Single-residue variants of a minibinder against an EAL domain-containing protein

Target, an EAL domain-containing protein: MIAQADLGLLDGFERALINGRLRMAYQPKISLRDGQLKRVEALVRWDDPEMGAISPARFVPLAEKHGLIDQLTQWGLRTTLRQWLAWRELGLDTCLAFNISALSLDQLDFPDLVERMCRALEVPPDRLVLELTEGATQPLIKLMDTLTRIRIKGIGLAIDDFGVGYSTLMQLRQLPFTELKIDRFFIEDAPHSDDSALIIKCIIDLAHGLGLTVTAEGVETGEQLLLLRSLGCDVAQGFFLAKALTPDALPGWIEEWQGRWEKLIEEEEPELLVRARGRM

Starting minibinder, 70 residues: GRSREYRAELDRFIAVIGDELIETVGEDASEDEVLEYFEEFLGPDANPEVLEMYREAVREAVRRRRAAAQ

Here is the predicted structure of the unmutated complex.
């Protein structure tokens, strides 16, 4: 039985897909080594004329349940790849992260579809990373063939929200992921919790032993960012850096962020900065 | 704050890794054999404090398995 509110939301979502009322917003991820933009994560947004802004946490599960996830994924990928081209024309050559449903990975031709979209839009496949959330009900090892085919095509793979569930050490050794994302739960209090900082360090060392880069999400303060850098984390994202941006806002944010990064590192490592500048 | 939640998650994470290492190397493997495998896996740049936590996890996993066999 579908609730009355869910039926109205589903009908509105189907219309949004047809009428072009969905959009993508983009959240920066930065390298903790040098502060440079590493990638942008494409995030779907729905602003309904009657219901207002509707959270992806509400409409993405409905799309999955009612067989609309493939349409959403194809629209989202196409939109994101076109946006990459638009940035490229402005001289911005960045990488994209795009979230995918495990349901899309059940399709035998999904890796070929993504490759064809990249080719049709002239986007190099190595500019795209697909992000997959650790599943609660299906082991990722059953998706090995599909994941391997994605990687053979040059497309990156990130495991999101890493935890104890189905994604274990041995499964990650066998699976062709290139990136592991640490959930915001561990980041939130890390500067003030020895146990949280310790588990972050454990995850980073394990991931590096597997040959994975590590991204921390949910970074909301400079203190969290500097701690993550000191622990050897590779990449960070979160509201401290930026909320998800419109495509037009990204170039200006990059310039603003460079100044913020330099100031933050100067405060943390003043002796190294003075030495690099010479006698000042 | 969340100190109890983080400690519980840390303990859970470490225990899972310890058990999986034994499963990977073999149920009859000695503590030293499991640890040698894991140290090779982590490589020379592993944090010493983290490495010691994993060593303790392996010791505890071996103890649990020996106790269950009695």
């Amino acid at each position: 039985m579908i609730a009355q509110a869910d039926l109205g939301l589903l009908d509105g979502f189907e219309r949004a897909l047809i009428n072009g009322r969905l959009r993508m917003a983009y959240q920066p991820k930065i390298s903790l080594r040098d502060g440079q933009l590493k990638r942008v994560e494409a995030l779907v947004r729905w602003d309904d004329p009657e219901m207002g802004a509707i959270s992806p946490a509400r409409f993405v599960p409905l799309a999955e349940k009612h067989g609309l996830i493939d349409q959403l994924t194809q629209w989202g990928l196409r939109t994101t790849l076109r946006q990459w081209l638009a940035w490229r024309e402005l001289g911005l050559d960045t990488c994209l992260a795009f979230n995918i449903s495990a349901l899309s990975l059940d399709q035998l031709d999904f890796p070929d579809l993504v490759e064809r979209m990249c080719r049709a839009l002239e986007v190099p496949p190595d500019r795209l990373v697909l992000e997959l959330t650790e599943g609660a009900t299906q082991p990722l090892i059953k998706l090995m063939d599909t994941l391997t085919r994605i990687r053979i095509k040059g497309i990156g793979l990130a495991i999101d929200d890493f935890g104890v569930g189905y994604s274990t050490l041995m499964q990650l050794r066998q699976l062709p992921f290139t990136e592991l994302k640490i959930d915001r739960f561990f980041i939130e209090d890390a500067p003030h919790s020895d146990d949280s900082a310790l588990i972050i360090k454990c995850i980073i060392d394990l991931a590096h032993g597997l040959g994975l880069t590590v991204t921390a999400e949910g970074v909301e303060t400079g203190e969290q960012l500097l701690l993550l850098r000191s622990l050897g984390c590779d990449v960070a994202q979160g509201f401290f850096l930026a909320k998800a941006l419109t495509p037009d806002a990204l170039p200006g944010w990059i310039e603003e962020w460079q100044g913020r990064w330099e100031k933050l590192i100067e405060e943390e490592e003043p002796e190294l900065l003075v030495r690099a500048r010479g006698r000042m | 704050g969340r100190s109890r939640e983080y400690r519980a998650e840390l303990d859970r994470f470490i225990a899972v890794i310890g058990d999986e290492l034994i499963e990977t190397v073999g149920e009859d493997a000695s503590e030293d054999e499991v640890l040698e495998y894991f140290e090779e896996f982590l490589g020379p740049d592993a944090n010493p404090e983290v490495l010691e936590m994993y060593r303790e996890a392996v010791r505890e996993a071996v103890r649990r398995r020996r106790a269950a066999a009695q």

The target site is mostly helical. Its middle is nonpolar, formed by Phe162, Leu198, Ile199, Cys202, Ile203 and Leu206, and bordered by Lys201 and Asp205. On one side, Phe185 and Phe186 adjoin the acidic Glu188, Asp189 and Asp195; on the other lie Leu169, Met170 and Arg173. The binder meets this surface with three helices.

All structures and binding outcomes here are predictions, untested by experiment. Each design makes one change to the baseline, the best binder up to that point, beginning with the starting sequence.

Design 1. In complex with the target, the Val50→Ala variant is predicted to bind more favorably than the baseline. Val50, in binder helix 3, rests against target Lys201 and Cys202, whereas alanine only grazes Leu198, Cys202 and Asp205. Elsewhere, binder Val16 gains contact with target Ser167, while the losses include the hydrogen bond from binder Tyr6 to target Asp189. The smaller side chain may let the binder settle differently, but the contacts offer no clear explanation. Ala50 is carried forward.

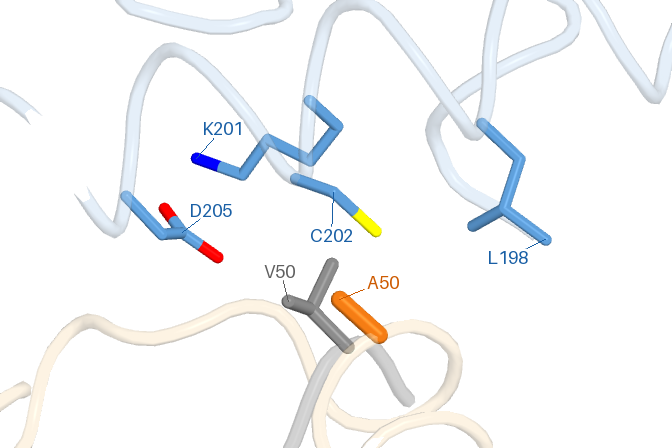
Val50→Ala, with the old side chain in gray, the new one in orange, and target Leu198, Lys201, Cys202 and Asp205 in blue. Dashes in these pictures mark polar contacts in a single prediction; a bond that most other predictions lack is treated as absent in the text.

Design 2. The Asn47→Asp variant is predicted to bind worse and is dropped. Asn47, in the binder loop preceding helix 3, lies against target Lys201 and hydrogen-bonds through its backbone to Asp205. The variant cannot be placed reliably, so its contacts are unknown. Repulsion between the new carboxylate and Asp205 may outweigh any attraction to Lys201.

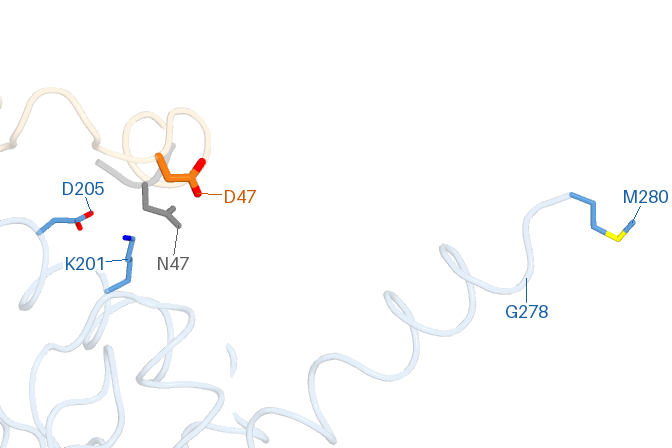
Asn47→Asp, shown with target residues including Lys201 and Asp205.

Design 3. Tyr6→Arg, compared with the baseline, is predicted to reduce affinity. Tyr6, in binder helix 1, fits among target Phe185, Asp189, Ser193 and Ser196 and hydrogen-bonds to the Phe185 backbone. No dependable arrangement emerges for arginine. Although its charge might suit the nearby acids, its flexible chain probably substitutes poorly for a flat ring with a fixed hydroxyl. Tyr6 stays.

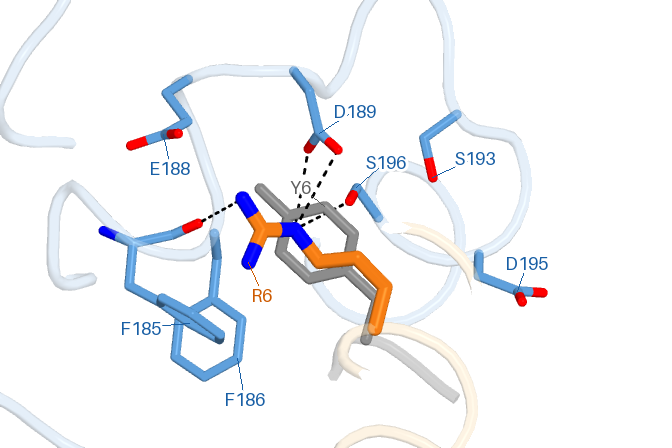
Tyr6→Arg, shown with target residues including Phe185, Asp189, Ser193 and Ser196.

Design 4. The binder bearing Glu9→Met is expected to engage the target far less tightly than the baseline does. Glu9, in helix 1, lies against target Phe185 and Phe186. Methionine would seem a reasonable partner for these rings, yet the variant's position is uncertain, and the contacts leave the size of the loss unexplained. Glu9 is retained.

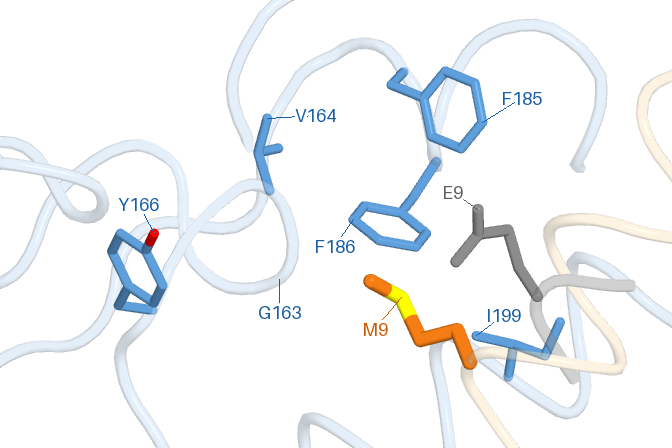
Glu9→Met, shown with target residues including Tyr166, Phe185 and Phe186.

Design 5. In brief, predicted binding with Asp45→Tyr is far worse. Asp45 sits in the binder loop between helices 2 and 3 and makes no lasting contact with the target, and the variant yields no trustworthy bound structure. Aspartate often stabilizes turns, so an effect on loop shape is possible, but no lost contact accounts for the result. The change is discarded.

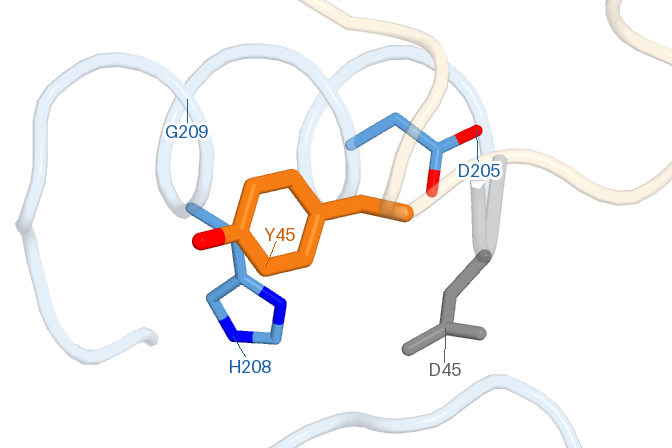
Asp45→Tyr, overlaid on the baseline's pose, with target Asp205, His208 and Gly209.

Design 6. What Tyr6→Phe does to computed binding is weaken it greatly. Phenylalanine keeps the ring at this helix 1 position but lacks the hydroxyl that bonds to the backbone of target Phe185, and its placement is unresolved. Together with design 3, this suggests that the partly polar niche around target Asp189, Ser193 and Ser196 needs both ring and hydroxyl. Tyr6 again stays.

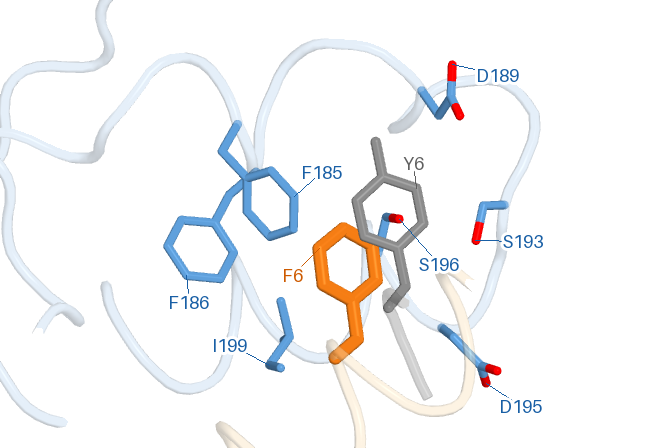
Tyr6→Phe, shown with target residues including Phe185, Asp189, Ser193 and Ser196.

Design 7. In the modelled complex, the Thr24→Ile variant binds far more favorably than the baseline. Thr24, late in binder helix 1, only brushes target Met170, while isoleucine packs against both Met170 and Arg173. Exchanging a hydroxyl for an ethyl group probably covers the methionine and the arginine's aliphatic stem more fully. Binder Tyr6 and Arg7 also regain packing against target Asp195, although some contacts lapse, including the hydrogen bond from binder Tyr37 to target Arg173. Ile24 joins the baseline.

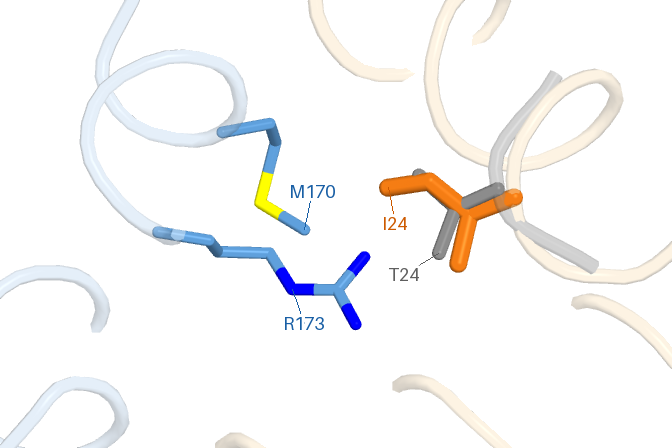
Thr24→Ile, shown with target Met170 and Arg173.

Design 8. The Arg7→Lys variant is predicted to bind much worse and is set aside. Arg7, in binder helix 1, lies against target Asp195 and forms a salt bridge with it. Lysine keeps the positive charge but scarcely reaches that residue. Charge alone thus appears insufficient, and the pairing probably depends on arginine's greater length and broad guanidinium group.

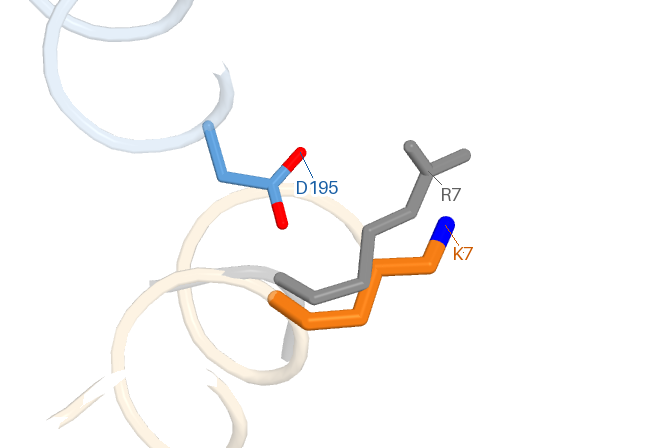
Arg7→Lys, shown with target Asp195.

Design 9. Glu60→Arg, compared with the baseline, is predicted to reduce affinity sharply. Neither side chain at this helix 3 position touches the target consistently. Elsewhere, target Leu198 exchanges contact with binder Asn47 for contact with Met53, and binder Glu20 and Tyr54 gain hydrogen bonds to the target backbone. These shifts do not explain the loss, though the charge reversal might disturb the binder itself. Glu60 is kept.

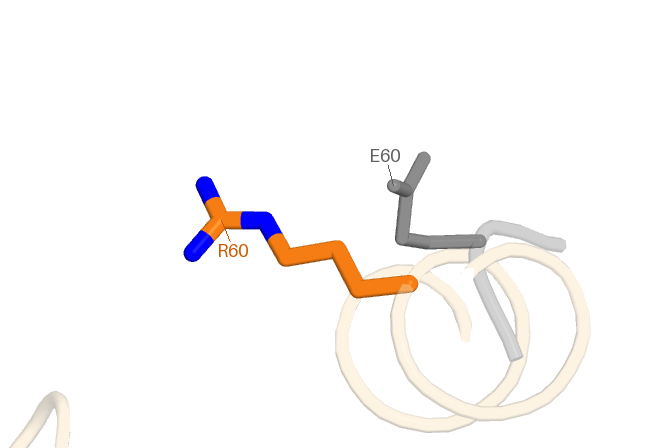
Glu60→Arg, with no target residue near enough to be drawn.

Design 10. The binder bearing Ile14→Leu is expected to engage the target more tightly than the baseline does. Both isomers, in helix 1, make only glancing contact with target Cys202. However, binder Leu21 now meets target Leu169, and binder Asn47 leaves target Leu198 to recover its contact with Lys201 and its backbone hydrogen bond to Asp205. Binder Phe13 loses contact with target Cys202. The benefit may be indirect, arising from leucine's different shape or stronger helix preference. Leu14 is carried forward.

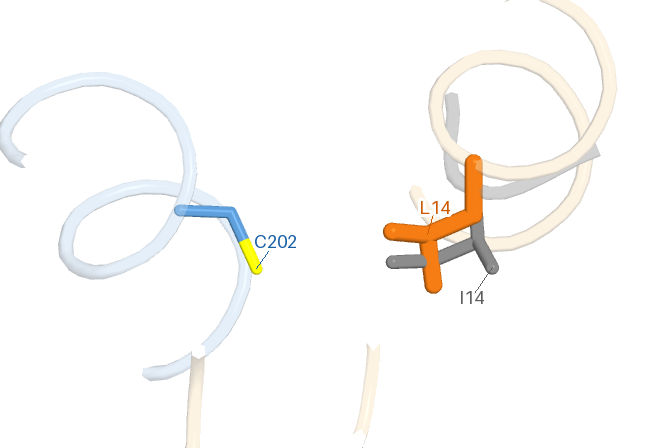
Ile14→Leu, shown with target Cys202.

Design 11. Summed up briefly, the prediction for Arg7→Phe is much weaker binding. An uncharged ring at this helix 1 position cannot reproduce the salt bridge to target Asp195, and the variant has no well-defined placement. A nonpolar group is probably a poor neighbor for that carboxylate. Arg7 remains.

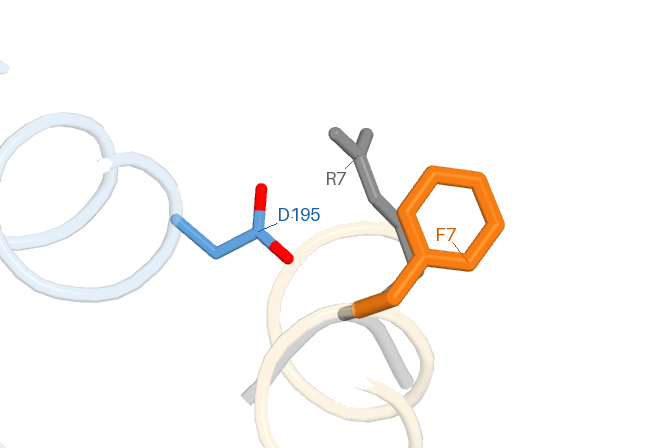
Arg7→Phe, shown with target Asp195.

Design 12. The effect of Ile24→Gln on modelled binding is to weaken it substantially. In the baseline, Ile24 of helix 1 spans target Leu169, Met170 and Arg173, but glutamine keeps only Met170. Since both the shorter threonine and the longer glutamine fare worse than isoleucine, this patch seems to reward nonpolar bulk more than reach. Ile24 is retained.

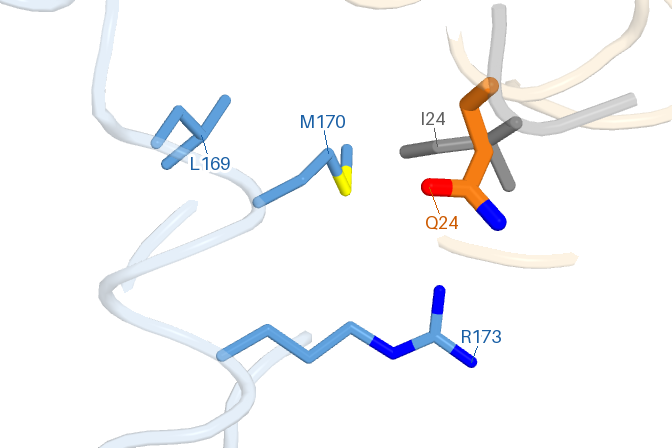
Ile24→Gln, shown with target Leu169, Met170 and Arg173.

Design 13. In complex with the target, the Phe41→Asn variant is predicted to bind far less favorably than the baseline. Phe41, in binder helix 2, covers target Leu206, Gly209 and Leu210, where the glycine leaves room for a large ring. Asparagine merely skims Gly209. Binder Phe38 also loses target Leu206, although binder Ile17 gains target Leu169. The small amide probably leaves this hydrophobic surface poorly covered, and the change is rejected.

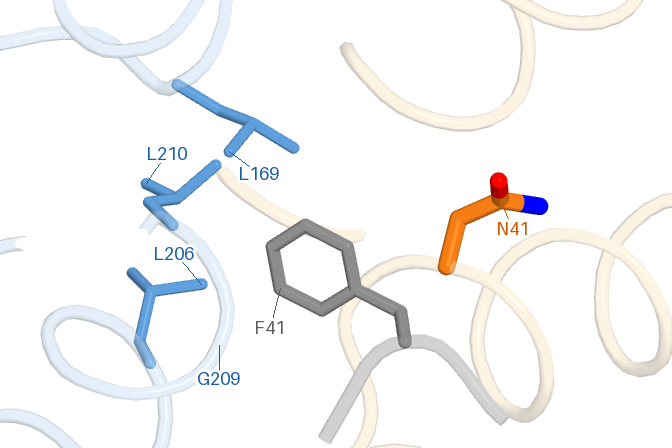
Phe41→Asn, shown with target Leu169, Leu206, Gly209 and Leu210.

Design 14. The Arg7→Asn variant is computed to bind far worse and is dropped. Its bound geometry is uncertain, but asparagine is neutral and probably too short to reach from helix 1 to target Asp195. With lysine and phenylalanine also disfavored, the position appears to need both the charge and the shape of arginine.

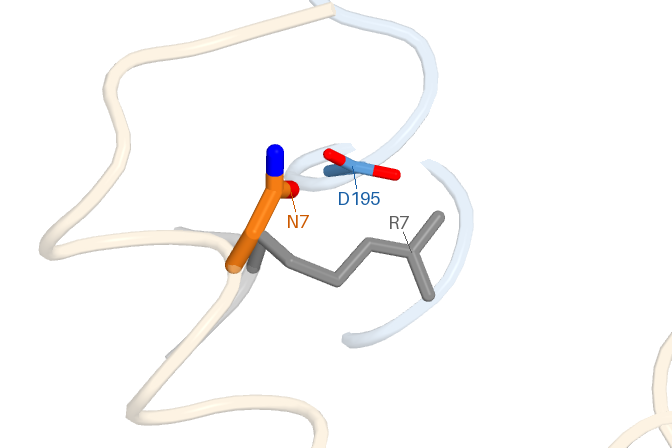
Arg7→Asn, overlaid on the baseline's pose, with target Asp195.

Design 15. Leu42→Asn, compared with the baseline, is predicted to lower affinity greatly. Leu42, in binder helix 2, leans on target Asp205, which asparagine hardly contacts despite its capacity for hydrogen bonding. Binder Ile24 also loses target Arg173, and binder Ala50 loses target Lys201. These scattered losses suggest that leucine's bulk helps position the binder's helices. Leu42 stays.

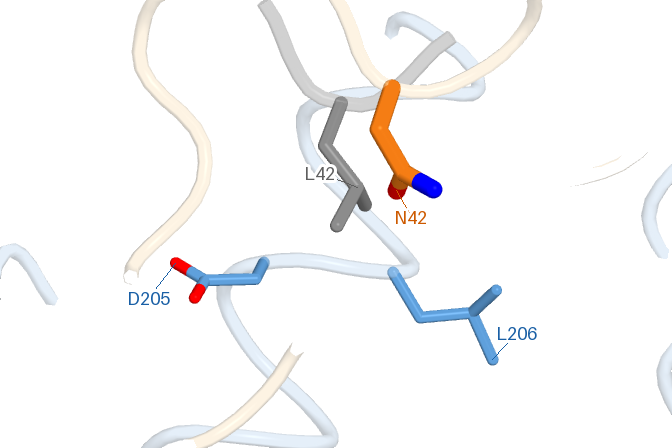
Leu42→Asn, shown with target Asp205 and Leu206.

The best binder overall is design 10, which carries Ile14→Leu/Thr24→Ile/Val50→Ala. It is predicted to bind far better than the starting sequence, and its interface is modelled with confidence.

Final sequence: GRSREYRAELDRFLAVIGDELIEIVGEDASEDEVLEYFEEFLGPDANPEALEMYREAVREAVRRRRAAAQ

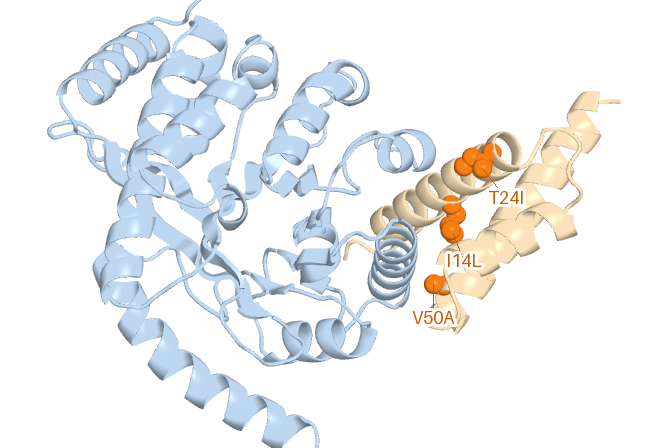
The whole final complex, with the target in pale blue, the binder in pale orange, and binder Leu14, Ile24 and Ala50 as orange spheres.

The predictions favor a binder that covers the target's nonpolar surface and makes specific polar contacts around it. On helix 1, they favor tyrosine at position 6, hydrogen-bonded to target Asp189 and the Phe185 backbone; arginine at 7, paired with target Asp195; and nonpolar isoleucine at 24, against target Leu169, Met170 and Arg173. Between these, binder Leu10 and Phe13 cover the hydrophobic middle and Glu20 hydrogen-bonds to target Thr168, although no design tests these three positions. On helix 2, large hydrophobic side chains are preferred, with Phe41 over target Leu206, Gly209 and Leu210, and Leu42 against target Asp205. Alanine is favored over valine at binder position 50, and leucine over isoleucine at 14, for less evident reasons.

The predictions argue against removing the hydroxyl of binder Tyr6, replacing Arg7 even with lysine, placing polar amides at 24, 41 or 42, or adding a negative charge at 47 beside target Asp205. They also disfavor Glu9→Met, Asp45→Tyr and Glu60→Arg. The last two caution that a binder residue without a lasting target contact is not necessarily free to vary.